Student: What chemical problem does this site on the bacterial glycine cleavage system H protein pose?

Tutor: Its loops mix small, nonpolar and ionizable residues beside a helix bearing glutamines. A binder must cover greasy surface while replacing the hydrogen bonds of the water it displaces. All structures and binding effects here are computed, not measured.

Student: I have both chains, numbered sequentially without an antibody scheme.

Target: MSNPSNLRYAPTHEWAKQDGDVVTIGVTAFAIEQLTEPTYLELPTVGAELKAGDKFGIIESYKSTSDLYSPVAGTVIERNEPLVDDGPTKRKGDPKPVNDDAFGAGWMVKIKLAPGATLEHLLTAAQYDQQLASEGH

Starting nanobody: QVQLQESGGGLVQAGGSLRLSCAASGNIKPIPYVGWYRQAPGKEREFVAAITNDGVTNYADSVKGRFTISRDNAKNTVYLQMNSLKPEDTAVYYCASFFAGYWGQGTQVTVSS

Folding the sequences together gives this model.
């Protein structure tokens, strides 16, 4: 699976897709390959304010657990509700789309960028691919 | 606990060069993603350049081709070589760990015309 060239990437394996002042966040297919099929996902509430590098969630498989880090500063304005548990209705979340379509249906949150925030600090696909190669993958 | 200390700033004429250093202490492992922001008077901090622990570099468009970031893991130090300096590069330059929230105190770079 190639890493889409229209996205920006964190060294911690989150991707960011910018549409104006709204950024969609997920994890890369490489991250899922290392984690194995996710069984549980925890995401922030809508309205949460994040700084770049803040832990915003947890993703788990039968093999391991990993923290999720926000690549950008801003406010959570939307999350992919079917992926996560819904306490009031007791519906169990289904993170299968993260496994099956990491860069599409597996999206996790949308962030309204803080004033002045940019994605310039994030890696291009070529830079992210270079990092993966240097880490022995 | 990681501490970042910048050095190498100063006054230079347009077209000149400076080399900034950022020494990390308090942790024996290299910091995974370290780089530079800058802030001119009355402006927001803006991203300049960053380097991963494995040597992958990233540059703001405004500095590409003029600035080079590098690291020496034996000294736990990150460098910013700034060439072809312009008055617009005048700012306080901060070393930062982008995902752990550590910031240096800043070093002044002044480029005269």
């Amino acid at each position: 699976m190639s890493n889409p060239s229209n996205l920006r990437y964190a060294p911690t394996h989150e991707w960011a897709k910018q549409d104006g002042d709204v950024v969609t966040i997920g994890v890369t297919a490489f991250a899922i390959e290392q984690l194995t099929e996710p069984t549980y996902l925890e995401l922030p509430t809508v309205g949460a304010e994040l700084k770049a590098g803040d832990k915003f969630g947890i993703i788990e498989s039968y093999k391991s657990t990993s923290d999720l880090y926000s690549p950008v500063a801003g406010t959570v304005i939307e999350r992919n509700e079917p992926l996560v548990d819904d306490g009031p209705t007791k519906r169990k979340g289904d993170p299968k789309p993260v496994n099956d379509d990491a860069f599409g249906a597996g999206w996790m949150v949308k962030i309204k960028l803080a004033p002045g925030a940019t994605l310039e600090h994030l890696l291009t696909a070529a830079q992210y691919d270079q990092q993966l190669a240097s880490e022995g993958h | 606990q990681v501490q970042l200390q910048e050095s190498g700033g100063g006054l230079v004429q347009a077209g000149g060069s400076l080399r900034l250093s950022c020494a990390a202490s308090g942790n024996i492992k290299p910091i995974p993603y370290v780089g530079w922001y800058r802030q001119a008077p009355g402006k927001e901090r803006e991203f300049v350049a960053a380097i991963t622990n494995d040597g992958v570099t990233n540059y703001a468009d405004s500095v590409k081709g003029r600035f080079t970031i590098s690291r020496d893991n034996a000294k736990n130090t990150v460098y910013l070589q700034m060439n072809s300096l312009k008055p617009e590069d005048t700012a306080v330059y901060y070393c930062a760990s982008f995902f752990a929230g550590y910031w240096g105190q800043g070093t002044q770079v002044t480029v005269s015309s």

Each round alters the reference, the best nanobody so far. Do p.Thr52Val and p.Asp54Arg in CDR2 strengthen its hold?

Tutor: No, predicted binding weakens. Thr52 grazes target Gln131, while Asp54 rests on target Ser134 near the like-charged Glu135. Reversing that charge sounds attractive, but the variant finds no reliable pose, leaving the cause unclear.

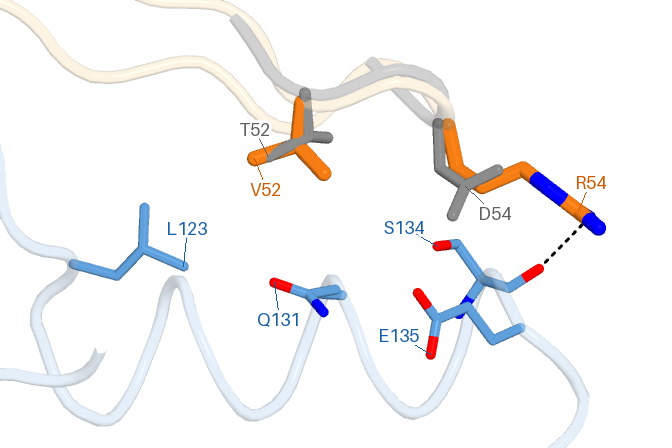
p.Thr52Val and p.Asp54Arg with target Gln131, Ser134 and Glu135; old side chains are gray, new ones orange and target residues blue. In every panel, a dashed line is a polar contact in that particular model; the text goes by what most predictions agree on, which may be fewer bonds.

Student: Is the variant with p.Thr57Arg and p.Asn58Tyr worse than the reference?

Tutor: Yes, it is predicted to be worse, with an uncertain pose. In the reference, Thr57's backbone hydrogen-bonds to target Gln127, and Asn58 to the target backbone at Glu120, His121 and Leu122. Tyrosine probably cannot reproduce that compact amide's bonds.

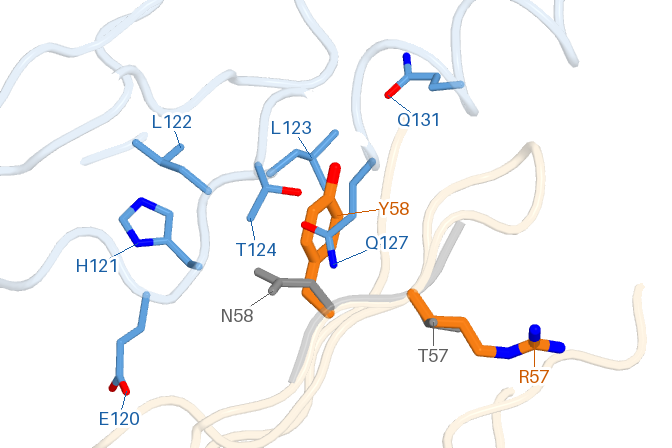
p.Thr57Arg and p.Asn58Tyr laid onto the earlier pose, with target Glu120, His121, Leu122 and Gln127.

Student: With p.Thr57Asn and p.Phe98Ile, would it lose grip?

Tutor: No, its modelled grip tightens greatly, making this the reference. In CDR3, Ile98 packs against target Ala52, which phenylalanine only brushed, and neighboring Phe99 gains target Pro71 and His121. Asn57 loses the bond to target Gln127, so better CDR3 seating may explain the gain, though neither substitution is isolated.

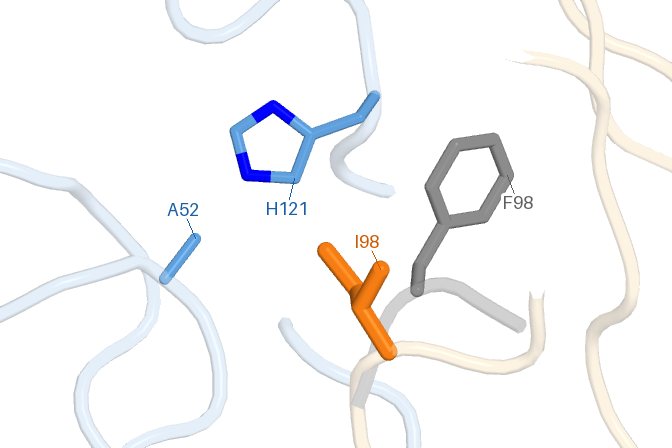
p.Phe98Ile with target Ala52 and His121.

Student: Should p.Val56Tyr and p.Phe99Leu go into affinity maturation?

Tutor: No, they seem to undermine predicted binding badly, and no dependable pose emerges. Val56 lies against target Gln127 and Gln130; Phe99 spans target Ala10, Pro11, Gly53, Pro71, His121 and Leu122. Tyrosine may crowd the helix, or leucine underfill the ring's place.

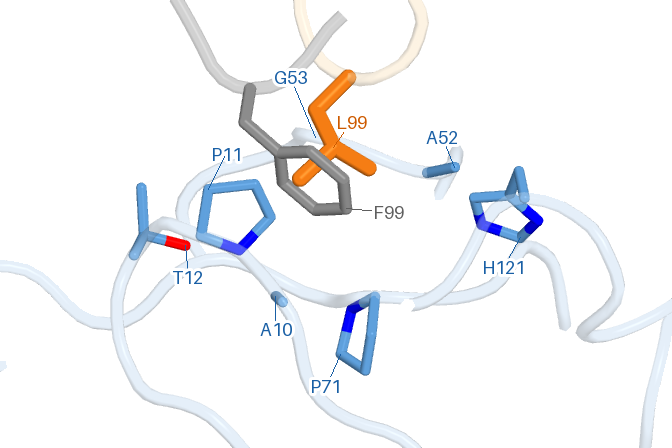
p.Phe99Leu with target Ala10, Pro11, Gly53, Pro71 and His121.

Student: Is p.Tyr33Phe with p.Phe99Met worth synthesizing for tighter binding?

Tutor: No, it is predicted to bind far worse, without a trustworthy pose. Tyr33 in CDR1 packs on target Pro11, His121 and Leu123 and hydrogen-bonds to His121's backbone. Phenylalanine lacks its hydroxyl, and methionine lacks Phe99's flat face; either could matter.

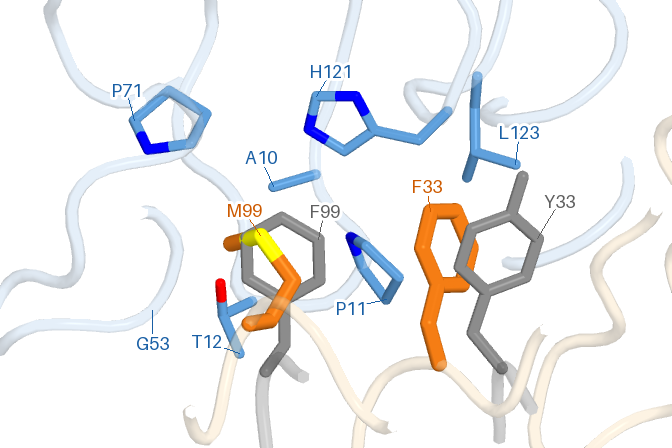
p.Tyr33Phe and p.Phe99Met with target Pro11, Pro71, His121 and Leu123.

Student: Do p.Ile98Pro and p.Phe99Leu strengthen binding?

Tutor: No, computed binding gets much weaker and the pose is unresolved. Proline may distort the loop where Ile98 meets target Ala52, and Phe99's ring is gone again.

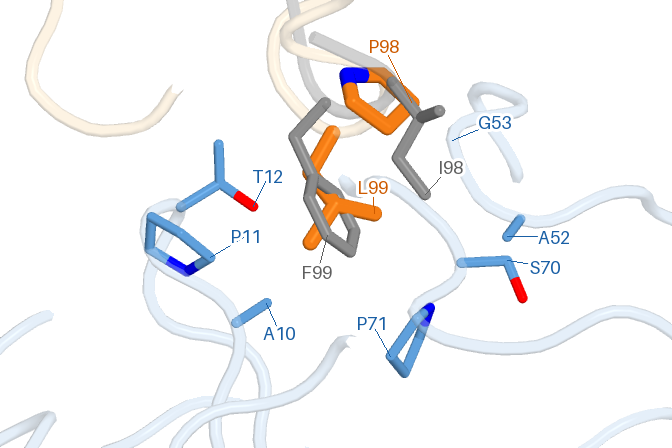
p.Ile98Pro and p.Phe99Leu with target Pro11, Ala52, Gly53 and Pro71.

Student: Is the variant with p.Pro32Ile and p.Asp54Gly worse than the reference?

Tutor: No, it is predicted to be far better and becomes the reference. Ile32 reaches target Pro11, whereas proline made no lasting contact. Gly54 only skims target Ser134, but binder Thr52 and Asn53 now hydrogen-bond to target Gln131. Glycine may let CDR2 settle closer, though the credit is shared. Ile98 leaves target Ala52, so that contact looks dispensable.

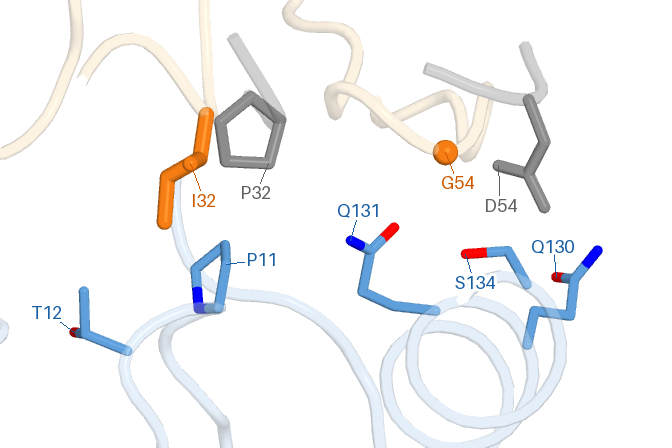
p.Pro32Ile and p.Asp54Gly with target Pro11, Gln131 and Ser134.

Student: Would p.Tyr33Ile with p.Asn58Gln lose grip?

Tutor: Yes, its predicted grip loosens sharply, with no convincing pose. Both original residues hydrogen-bond to the target backbone around His121. Isoleucine's side chain cannot, and glutamine's extra carbon may misplace the amide.

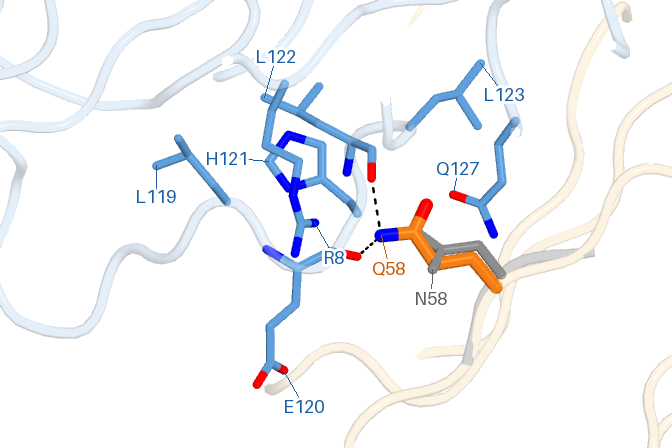
p.Asn58Gln with target Glu120, His121, Leu122 and Gln127.

Student: Should p.Tyr33Met and p.Asn57Gln go into affinity maturation?

Tutor: No, they appear to undermine modelled binding. Gln57 has the same backbone bond to target Gln127 that Asn57 makes in this reference. Met33 keeps target Pro11 but loses Leu123 and the His121 bond, while binder Phe99 slips from target Pro71 and Leu122. That suggests position 33 is responsible.

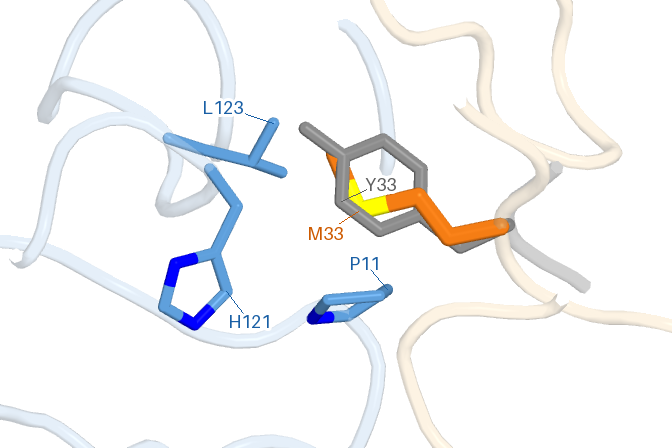
p.Tyr33Met with target Pro11, His121 and Leu123.

Student: Is p.Asn58Gln with p.Phe99Trp worth synthesizing?

Tutor: No, the prediction is much weaker binding. Trp99 adds target Tyr69 and a hydrogen bond to Thr12, but loses Pro11. Gln58 bonds to target Gln127 and Leu122's backbone, yet gives up Glu120 and His121. The new contacts apparently cannot replace the original fit.

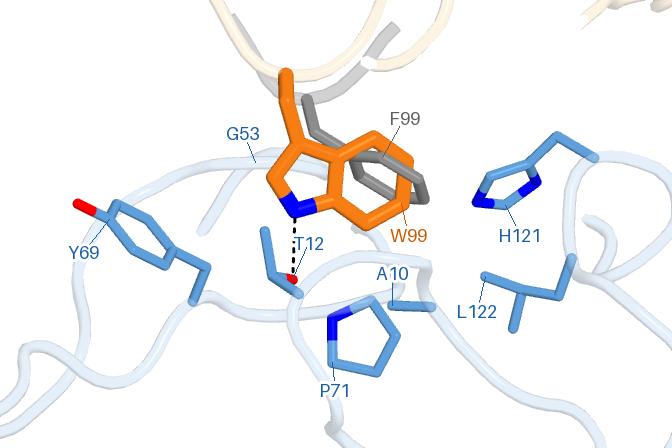
p.Phe99Trp with target Ala10, Thr12, Tyr69 and Pro71.

Student: Do p.Ile98Leu and p.Phe99Ser strengthen the hold?

Tutor: No, predicted binding falls steeply. Leu98 packs on target His121, which isoleucine merely grazed, and gains a backbone-to-backbone bond with target Gly53. But little Ser99 only brushes target Thr12, Gly53 and Tyr69. Losing the ring's broad packing probably dominates.

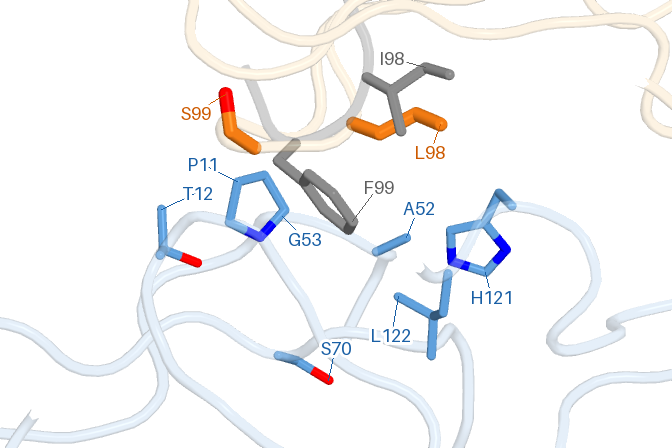
p.Ile98Leu and p.Phe99Ser with target Thr12, Gly53 and His121.

Student: Is the variant with p.Thr52Ser and p.Gly54Val worse than the reference?

Tutor: Yes, far worse in the prediction. Ser52 keeps the hydrogen bond to target Gln131 but loses threonine's packing. Val54 presses on target Gln131 and Ser134, while binder Asn58 loses its bond to target His121. Bulk replacing glycine may shift CDR2.

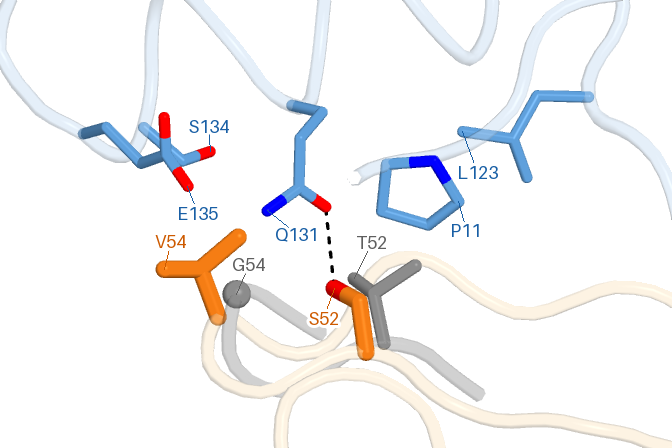
p.Thr52Ser and p.Gly54Val with target Gln131 and Ser134.

Student: Would p.Pro30Ser with p.Asn57Thr lose grip?

Tutor: No, its computed grip tightens, and it becomes the reference. The contacts don't explain why: neither residue at CDR1 position 30 steadily touches the target, and the restored Thr57 keeps the backbone bond to target Gln127.

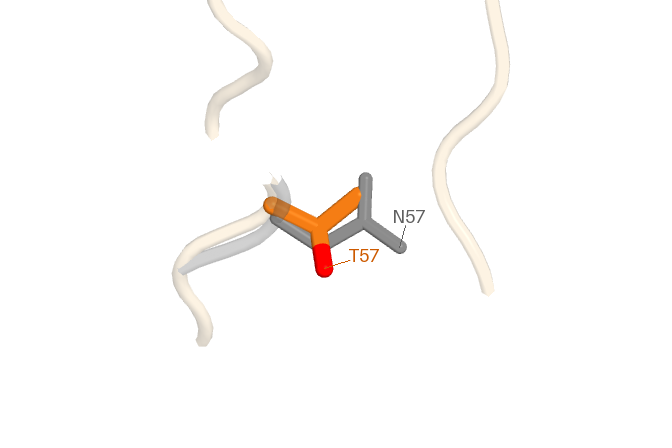
p.Asn57Thr, with no target residue close enough to be drawn.

Student: Should p.Tyr33Trp and p.Val56Thr go into affinity maturation?

Tutor: No, they are expected to undermine binding severely. Trp33 packs on target Ala10, Pro11, His121 and Leu122, but loses Leu123 and the backbone bond. Thr56 trades valine's packing on target Gln130 and Gln131 for hydrogen bonds to Gln131, which may not repay the cost of shedding water.

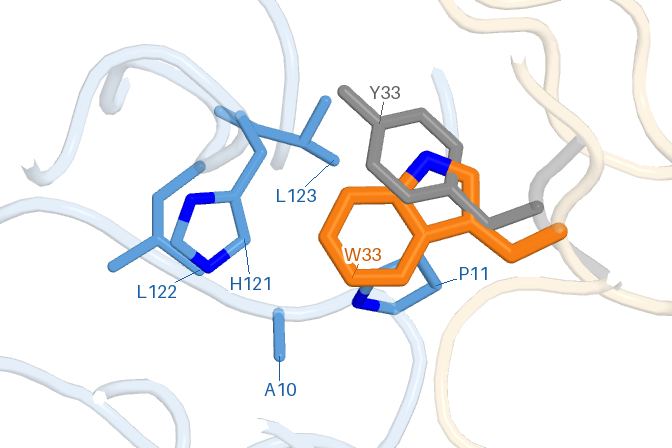
p.Tyr33Trp with target Pro11, His121, Leu122 and Leu123.

Student: Is p.Ile28Leu with p.Tyr33Leu worth synthesizing?

Tutor: No, it is predicted to bind far worse. Position 28 makes no steady contact either way. Leu33 packs only on target His121, without tyrosine's hydrogen bond, and binder Asn58 and Asp61 lose bonds to target His121 and Glu120, respectively. Tyrosine plausibly steadies this whole network.

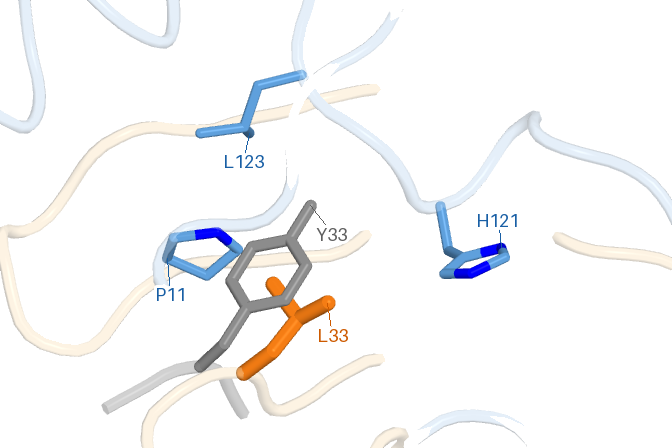
p.Tyr33Leu with target Pro11, His121 and Leu123.

Student: Which design comes out best?

Tutor: The one carrying p.Pro30Ser, p.Pro32Ile, p.Asp54Gly and p.Phe98Ile. It is predicted to bind far better than the start, with a confidently modelled interface.

Final nanobody: QVQLQESGGGLVQAGGSLRLSCAASGNIKSIIYVGWYRQAPGKEREFVAAITNGGVTNYADSVKGRFTISRDNAKNTVYLQMNSLKPEDTAVYYCASIFAGYWGQGTQVTVSS

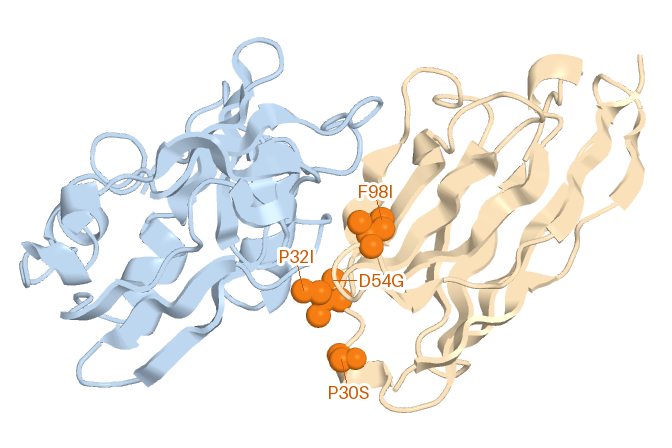
The final complex, target pale blue and binder pale orange, with side chains that differ from the start as orange spheres.

Student: So what does this target want?

Tutor: The predictions favor two specific aromatics: Phe99 across the target patch around Pro11 and Pro71, and Tyr33 packing on target Pro11 and Leu123 while bonding to His121's backbone. They favor Asn58's short amide against the target backbone from Glu120 to Leu122, with framework Phe47 packing alongside, and nonpolar Ile32 on target Pro11.

Along the helix, they favor Thr52 and Asn53 bonding to target Gln131, Val56 packing on the glutamines, Thr57's backbone meeting target Gln127, and glycine at 54. They disfavor bulk at 54 and every replacement tried for Tyr33, Asn58 or Phe99, even those adding contacts. Since substitutions come in pairs, each individual preference remains an inference.